# Side-chain replacements in a minibinder against a nucleotidyltransferase family protein

The target is a nucleotidyltransferase family protein from a Lentisphaerota bacterium.

Target sequence: MKDKQQILSLFESNGGLLRRLGVMRIGLFGSVARGDATRDSDVDVLVEFTRAGHTFDNFNRLCDFLEANIGMNYDLITPQSLKPRVRQKVANEVQYAAFAG

Starting binder sequence: DKELRKLSYLYDRTAEVYKKHKDPELDEILDILEHAIRAKISGNEKRYSNLLEFLKNKVESIADDYGDNEEIIEILDLLEIIVSVVIKSQ

Here is the predicted structure of the unmutated complex.
Amino acid sequence: MKDKQQILSLFESNGGLLRRLGVMRIGLFGSVARGDATRDSDVDVLVEFTRAGHTFDNFNRLCDFLEANIGMNYDLITPQSLKPRVRQKVANEVQYAAFAG
Amino acid sequence: DKELRKLSYLYDRTAEVYKKHKDPELDEILDILEHAIRAKISGNEKRYSNLLEFLKNKVESIADDYGDNEEIIEILDLLEIIVSVVIKSQ
Repeated sequence: MKDKQQILSLFESNGGLLRRLGVMRIGLFGSVARGDATRDSDVDVLVEFTRAGHTFDNFNRLCDFLEANIGMNYDLITPQSLKPRVRQKVANEVQYAAFAG
Repeated sequence: DKELRKLSYLYDRTAEVYKKHKDPELDEILDILEHAIRAKISGNEKRYSNLLEFLKNKVESIADDYGDNEEIIEILDLLEIIVSVVIKSQ
């Protein structure tokens, strides 16, 4: 069963890989983060890359990781791609994985 | 397919400018376009959408970097226009 805690735990367990892909922070928002997702809902993933890590190769490999581990029903979103009118809602909802130092 | 024709046109035009200037950002843009086209052909609509948004953000992030290079400025403007149209048609 995939839910918020399972996905956040997946990210936390793969912190080394995610850091190698240039991920500074990664979190969930939308229906999964709110707890009202259905089986038809997409997993909304917010990713912040380091400046040096914000490359096509890293973005594309992160898509591979998500497809392999959580399936095809996801959106991978950076802060730059958020429309202004939804930025506050996302900021209020987002729950970041803890890369245990 | 109208979207694939637009993206193939962008690829060809970007490749022409890349051959002349060998700009590494254009090389990355060609790579993104190639992967987006493959994703659309293979039916991976989520990968296609994610890559189009990444491309749009890439073009916007570098748009002011090219001062007086008319050919690069023109291809970046064309990319922004056509990619935005393709995204909106989804």

The structures and binding effects described here, however reasonable they look, are computed rather than measured.

## S61→E

Replacing S61 in binder helix 3 with glutamate is predicted to diminish binding. The serine has no stable contact with the target, whereas glutamate lies against target Q80. That contact may not repay the cost of confining a flexible, charged side chain. The starting design remains the parent, the best sequence so far and the basis for the next replacement.

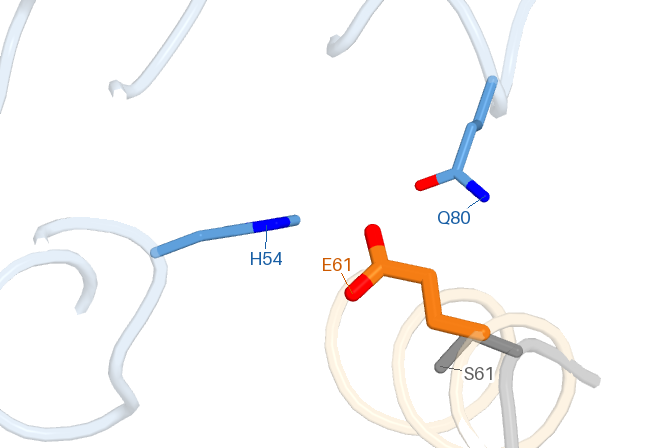
S61→E near target H54 and Q80, with the old side chain gray, the new one orange and target residues blue. Only one of the repeated predictions is pictured each time, with dashes for its possible hydrogen bonds; the text follows the consensus of the predictions, so the two can differ.

## F54→K

Lysine in place of binder F54 brings a large predicted loss. In the parent, this helix 3 ring rests against target H54, T55, F56 and F59. The lysine design cannot be placed reliably on the target, plausibly because a charged tip is costly to bury among aromatic side chains.

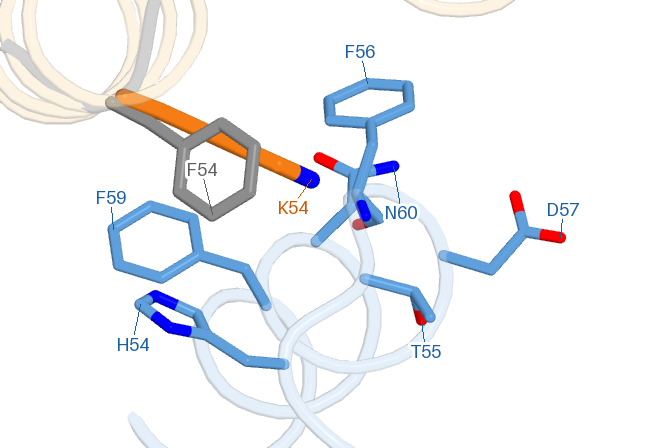
F54→K laid onto the parent's pose, with target H54, T55, F56, D57, F59 and N60.

## F54→H

Histidine at the same position is predicted to diminish binding sharply, and the binding orientation becomes uncertain. Histidine keeps a flat ring, but a smaller and more polar one. A ring alone apparently does not satisfy the surface around target F56 and F59.

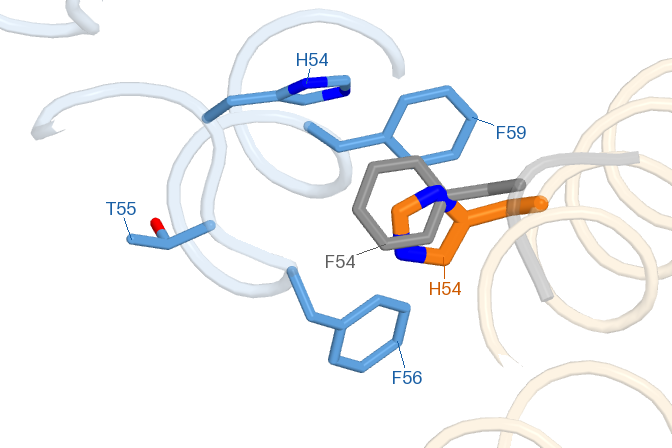
F54→H beside target H54, T55, F56 and F59.

## F54→V

With valine replacing binder F54, the predicted loss is again large. No dependable arrangement of the complex emerges. Valine is hydrophobic, but its short, branched side chain probably cannot span the patch that phenylalanine covers.

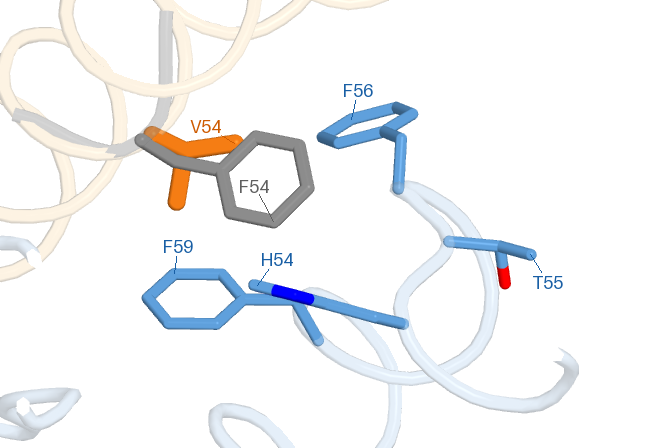
F54→V superimposed on the parent's pose, with target H54, T55, F56 and F59.

## F54→M

The binder replacement F54→M also gives a large predicted loss, leaving the complex poorly defined. Methionine offers both length and hydrophobicity, so the result suggests that the broad, rigid face of phenylalanine matters too. The parent keeps F54.

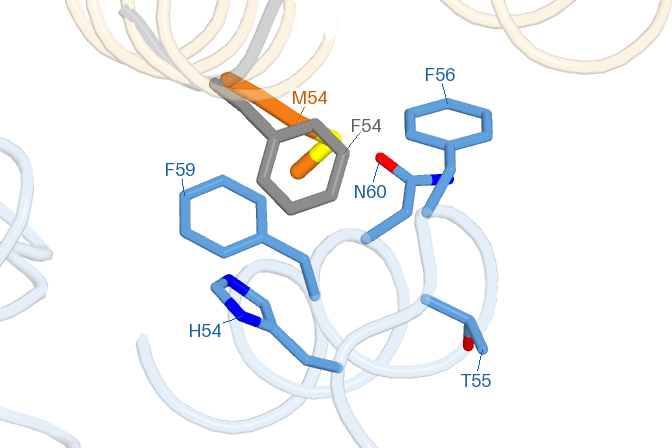
F54→M laid onto the parent's pose, with target H54, T55, F56, F59 and N60.

## K56→P

Proline in place of binder K56 is predicted to diminish binding greatly. The lysine makes no lasting target contact in this parent, yet the new design has no trustworthy placement. Proline lacks the amide hydrogen needed within a helix, so it probably distorts helix 3 close to binder F54.

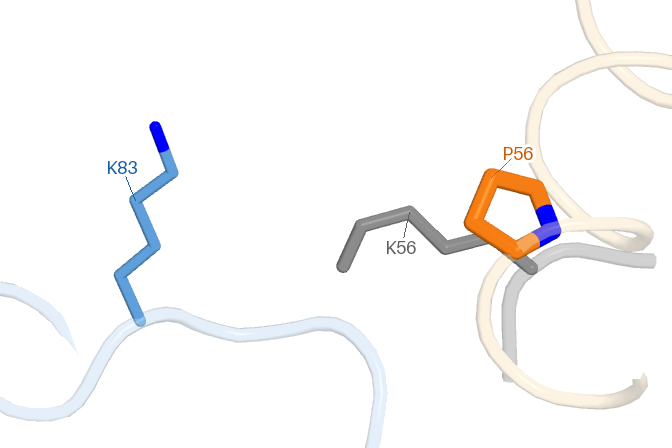
K56→P with target K83.

## I32→M

Changing I32 of binder helix 2 to methionine produces a predicted loss. Both side chains lie against target F56, and binder N50 even adds packing with target L76. The contacts do not explain the result, although the less flexible isoleucine may be cheaper to hold in place.

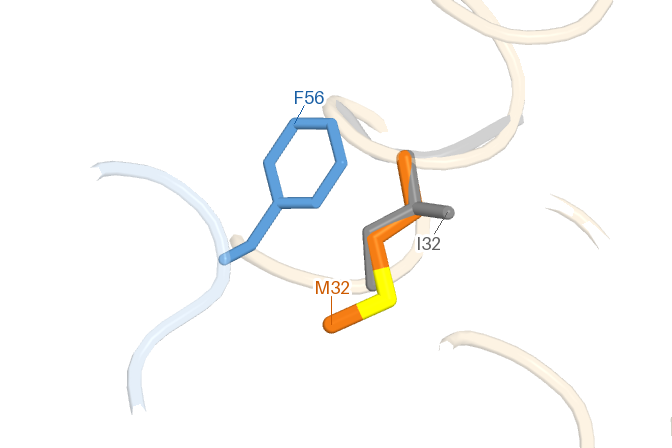
I32→M beside target F56.

## L51→F

Phenylalanine in place of L51 in binder helix 3 is predicted to boost binding. Leucine contacts target F56 and F59, while the new ring meets F56 and N60. Nearby, binder K46 gains packing and a backbone hydrogen bond with target Y74, binder N50 reaches target C63, and binder N44 loses its hydrogen bond to target E67.

The benefit may come from a better overall seating of the helix rather than from any single contact. This design becomes the parent.

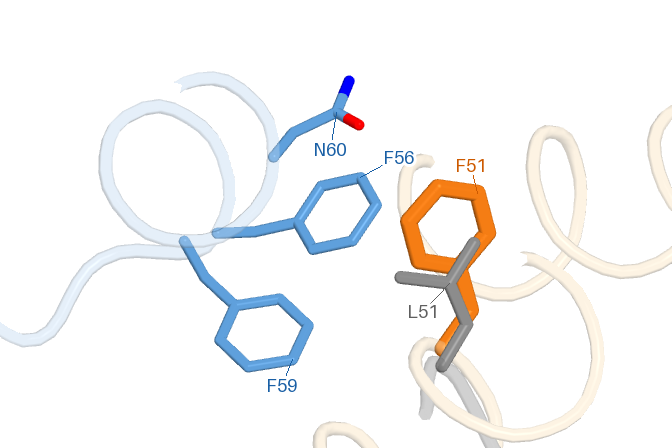
L51→F with target F56, F59 and N60.

## Y9→F

Replacing Y9 in binder helix 1 with phenylalanine leaves predicted binding essentially unchanged. Neither residue holds a contact with the target, so removing the hydroxyl presumably matters little to the interface. The parent retains tyrosine.

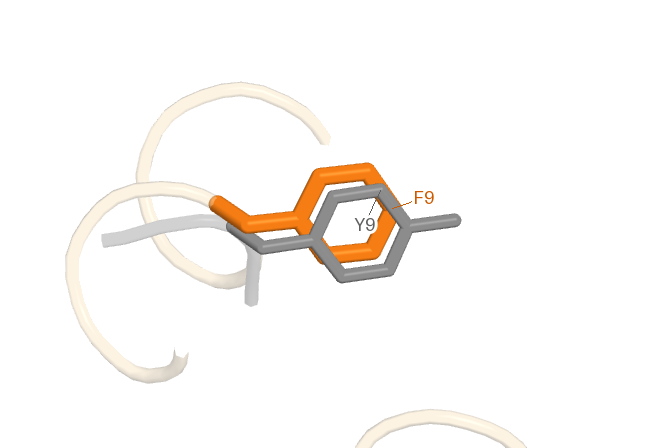
Y9→F, with no target residue near enough to be drawn.

## N57→G

Glycine in place of N57 in binder helix 3 yields a predicted gain. The asparagine lies against target Q80, forms a backbone hydrogen bond with it, and also hydrogen-bonds to target S81. Glycine only grazes target H54, T78, Q80 and S81.

Other contacts shift as well. Binder N50 gives up target C63 and Y74 for a hydrogen bond to the backbone of target L76, binder E53 settles against target I77, and binder K56 hydrogen-bonds to the backbone of target S81. Glycine usually destabilizes a helix, but here removing the side chain may let the helix sit more snugly. The new parent carries L51→F/N57→G.

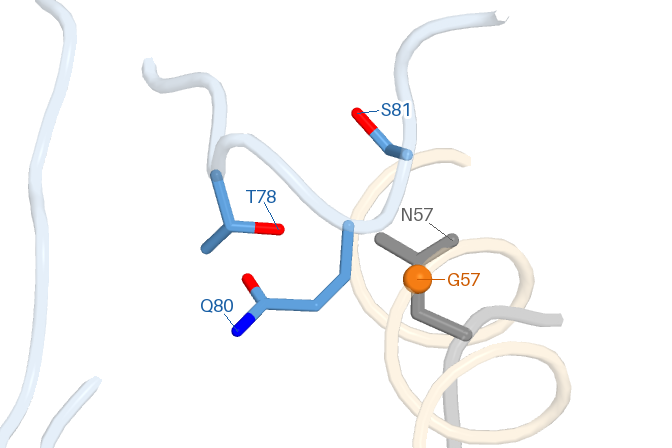
N57→G beside target T78, Q80 and S81.

## N50→S

A predicted loss follows when binder N50 becomes serine. Both residues touch target F59, but serine does not make the hydrogen bond to the backbone of target L76, probably because it is too short to reach that strand. Binder F51, which touches target F59 in the current parent, also loses that contact. N50 stays.

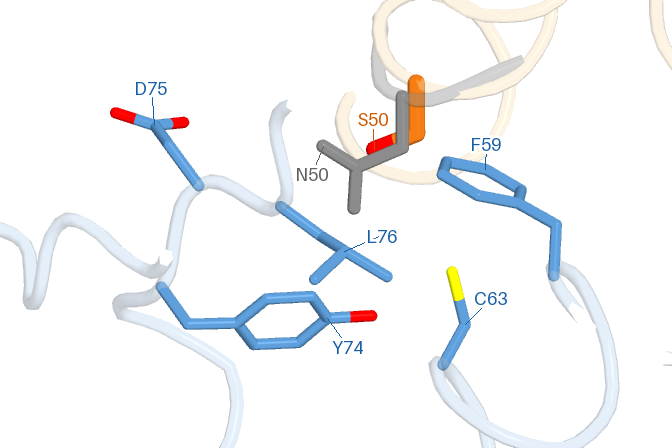
N50→S with target F59, C63, Y74, D75 and L76.

## K46→F

Phenylalanine at K46, early in binder helix 3, is predicted to diminish binding. Lysine forms salt bridges with target D42 and D75, lies along M72 and Y74, and hydrogen-bonds to the Y74 backbone. The ring offers only packing, against target N73 and Y74. This acidic site appears to prefer a positive, hydrogen-bonding tip, and the parent keeps its lysine.

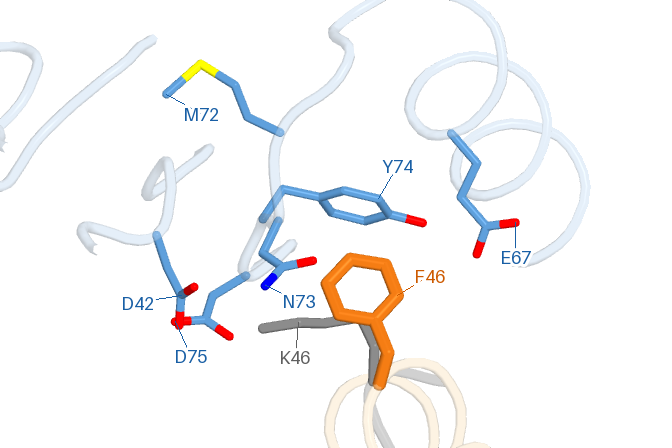
K46→F among target D42, E67, M72, N73, Y74 and D75.

## E53→K

Reversing the charge at binder E53 with lysine makes no appreciable difference to predicted binding. Glutamate rests on target I77, whereas lysine merely brushes target D75, I77 and S81. Binder D31 also loses its packing with target F56, and binder K56 its hydrogen bond to target S81. These contacts seem dispensable or easily offset. The replacement is not carried forward.

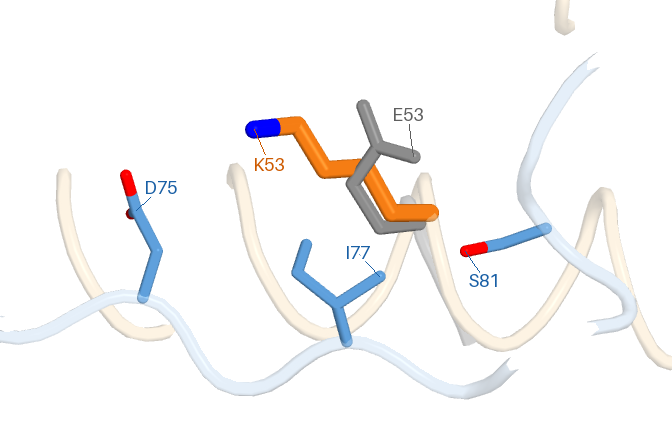
E53→K near target D75, I77 and S81.

## K58→N

Asparagine in place of binder K58 results in a predicted loss. Lysine hydrogen-bonds to the backbone of target H54; asparagine still bonds to H54, but no longer to its backbone. Binder E53 leaves target I77, while binder F54 gains target T78 and binder K88 moves away from the like charge of target K83. These mixed changes give no clear cause, though the longer lysine may be the better tether. It is retained.

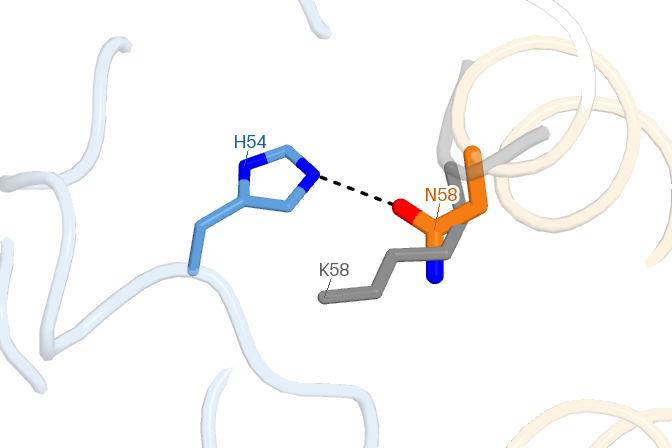
K58→N beside target H54.

## F54→G

Reducing binder F54 to glycine is predicted to diminish binding severely. The ring that covers target H54, T55, F56 and F59 is gone, and no convincing binding mode remains. Like the other replacements here, this points to phenylalanine as an anchor.

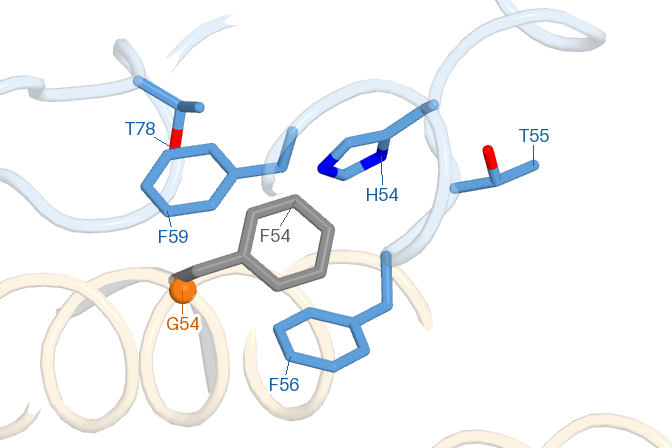
F54→G laid onto the parent's pose, with target H54, T55, F56, F59 and T78.

## F51→I

With isoleucine replacing binder F51, predicted binding stays about level. Phenylalanine touches target F56, F59 and N60 in this parent, and isoleucine keeps only F56. Neither an aromatic ring nor the N60 contact therefore seems essential, and the contacts leave the earlier advantage over leucine unexplained. The parent keeps F51.

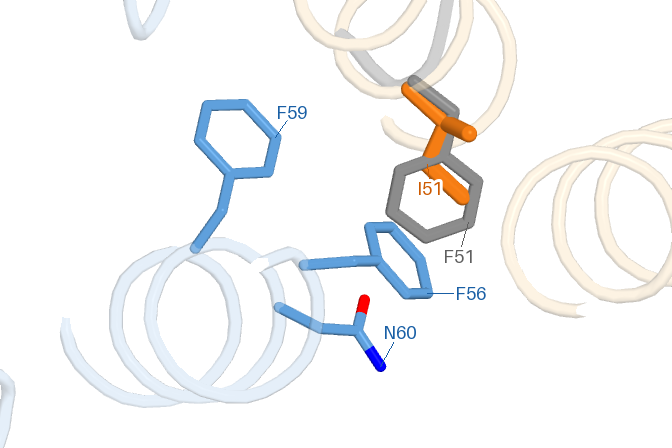
F51→I with target F56, F59 and N60.

## G57→K

Lysine in place of binder G57 causes a large predicted loss. Where glycine only skims the surface, lysine presses against target S81. Binder N50 and K56 lose their hydrogen bonds to the target backbone, and binder E53 leaves target I77. New packing of binder R47 against target D64 and E67 does not compensate. A long side chain probably props the helix away, consistent with glycine also outperforming asparagine.

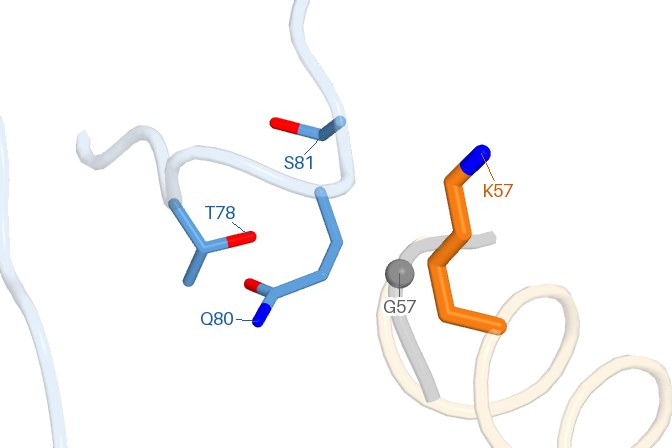
G57→K beside target T78, Q80 and S81.

## The final design

The best design carries L51→F/N57→G and shows a large predicted gain over the start, with a confidently modelled interface.

Final binder sequence: DKELRKLSYLYDRTAEVYKKHKDPELDEILDILEHAIRAKISGNEKRYSNFLEFLKGKVESIADDYGDNEEIIEILDLLEIIVSVVIKSQ

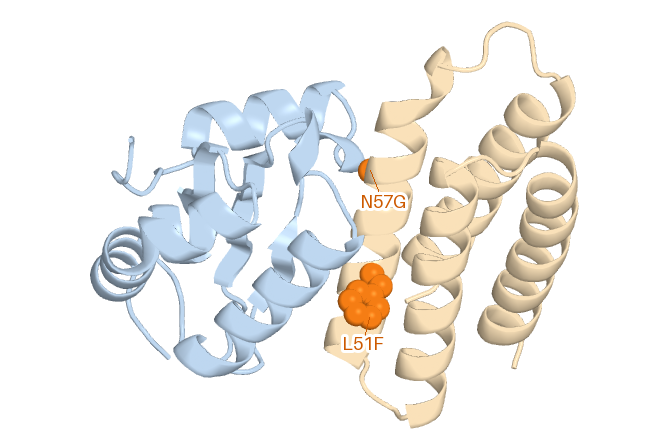
The whole final complex, with the target pale blue, the binder pale orange and the replacements L51→F/N57→G as orange spheres.

## What this target wants from a binder

The predictions favor a hydrophobic center built around target F56 and F59. Binder position 54 needs phenylalanine among the residues tried, position 51 accepts phenylalanine or isoleucine, and position 32 prefers isoleucine to methionine. Binder E28, D31 and H35 also surround target F56, though their contributions are untested.

Around that center, the models favor polar side chains with enough reach: binder K46 for target D42 and D75, binder N50 for the backbone of target L76, and binder K58 for the backbone of target H54. Binder R47, also untested, pairs with target D64 and E67. Facing target Q80 and S81, binder position 57 does best as glycine, while positions 9 and 53 tolerate the replacements tried.

The predictions argue against replacing the binder's F54 ring, adding bulk at 57, shortening N50 or K58, trading the K46 charge for a ring, placing glutamate at 61, or interrupting helix 3 with proline.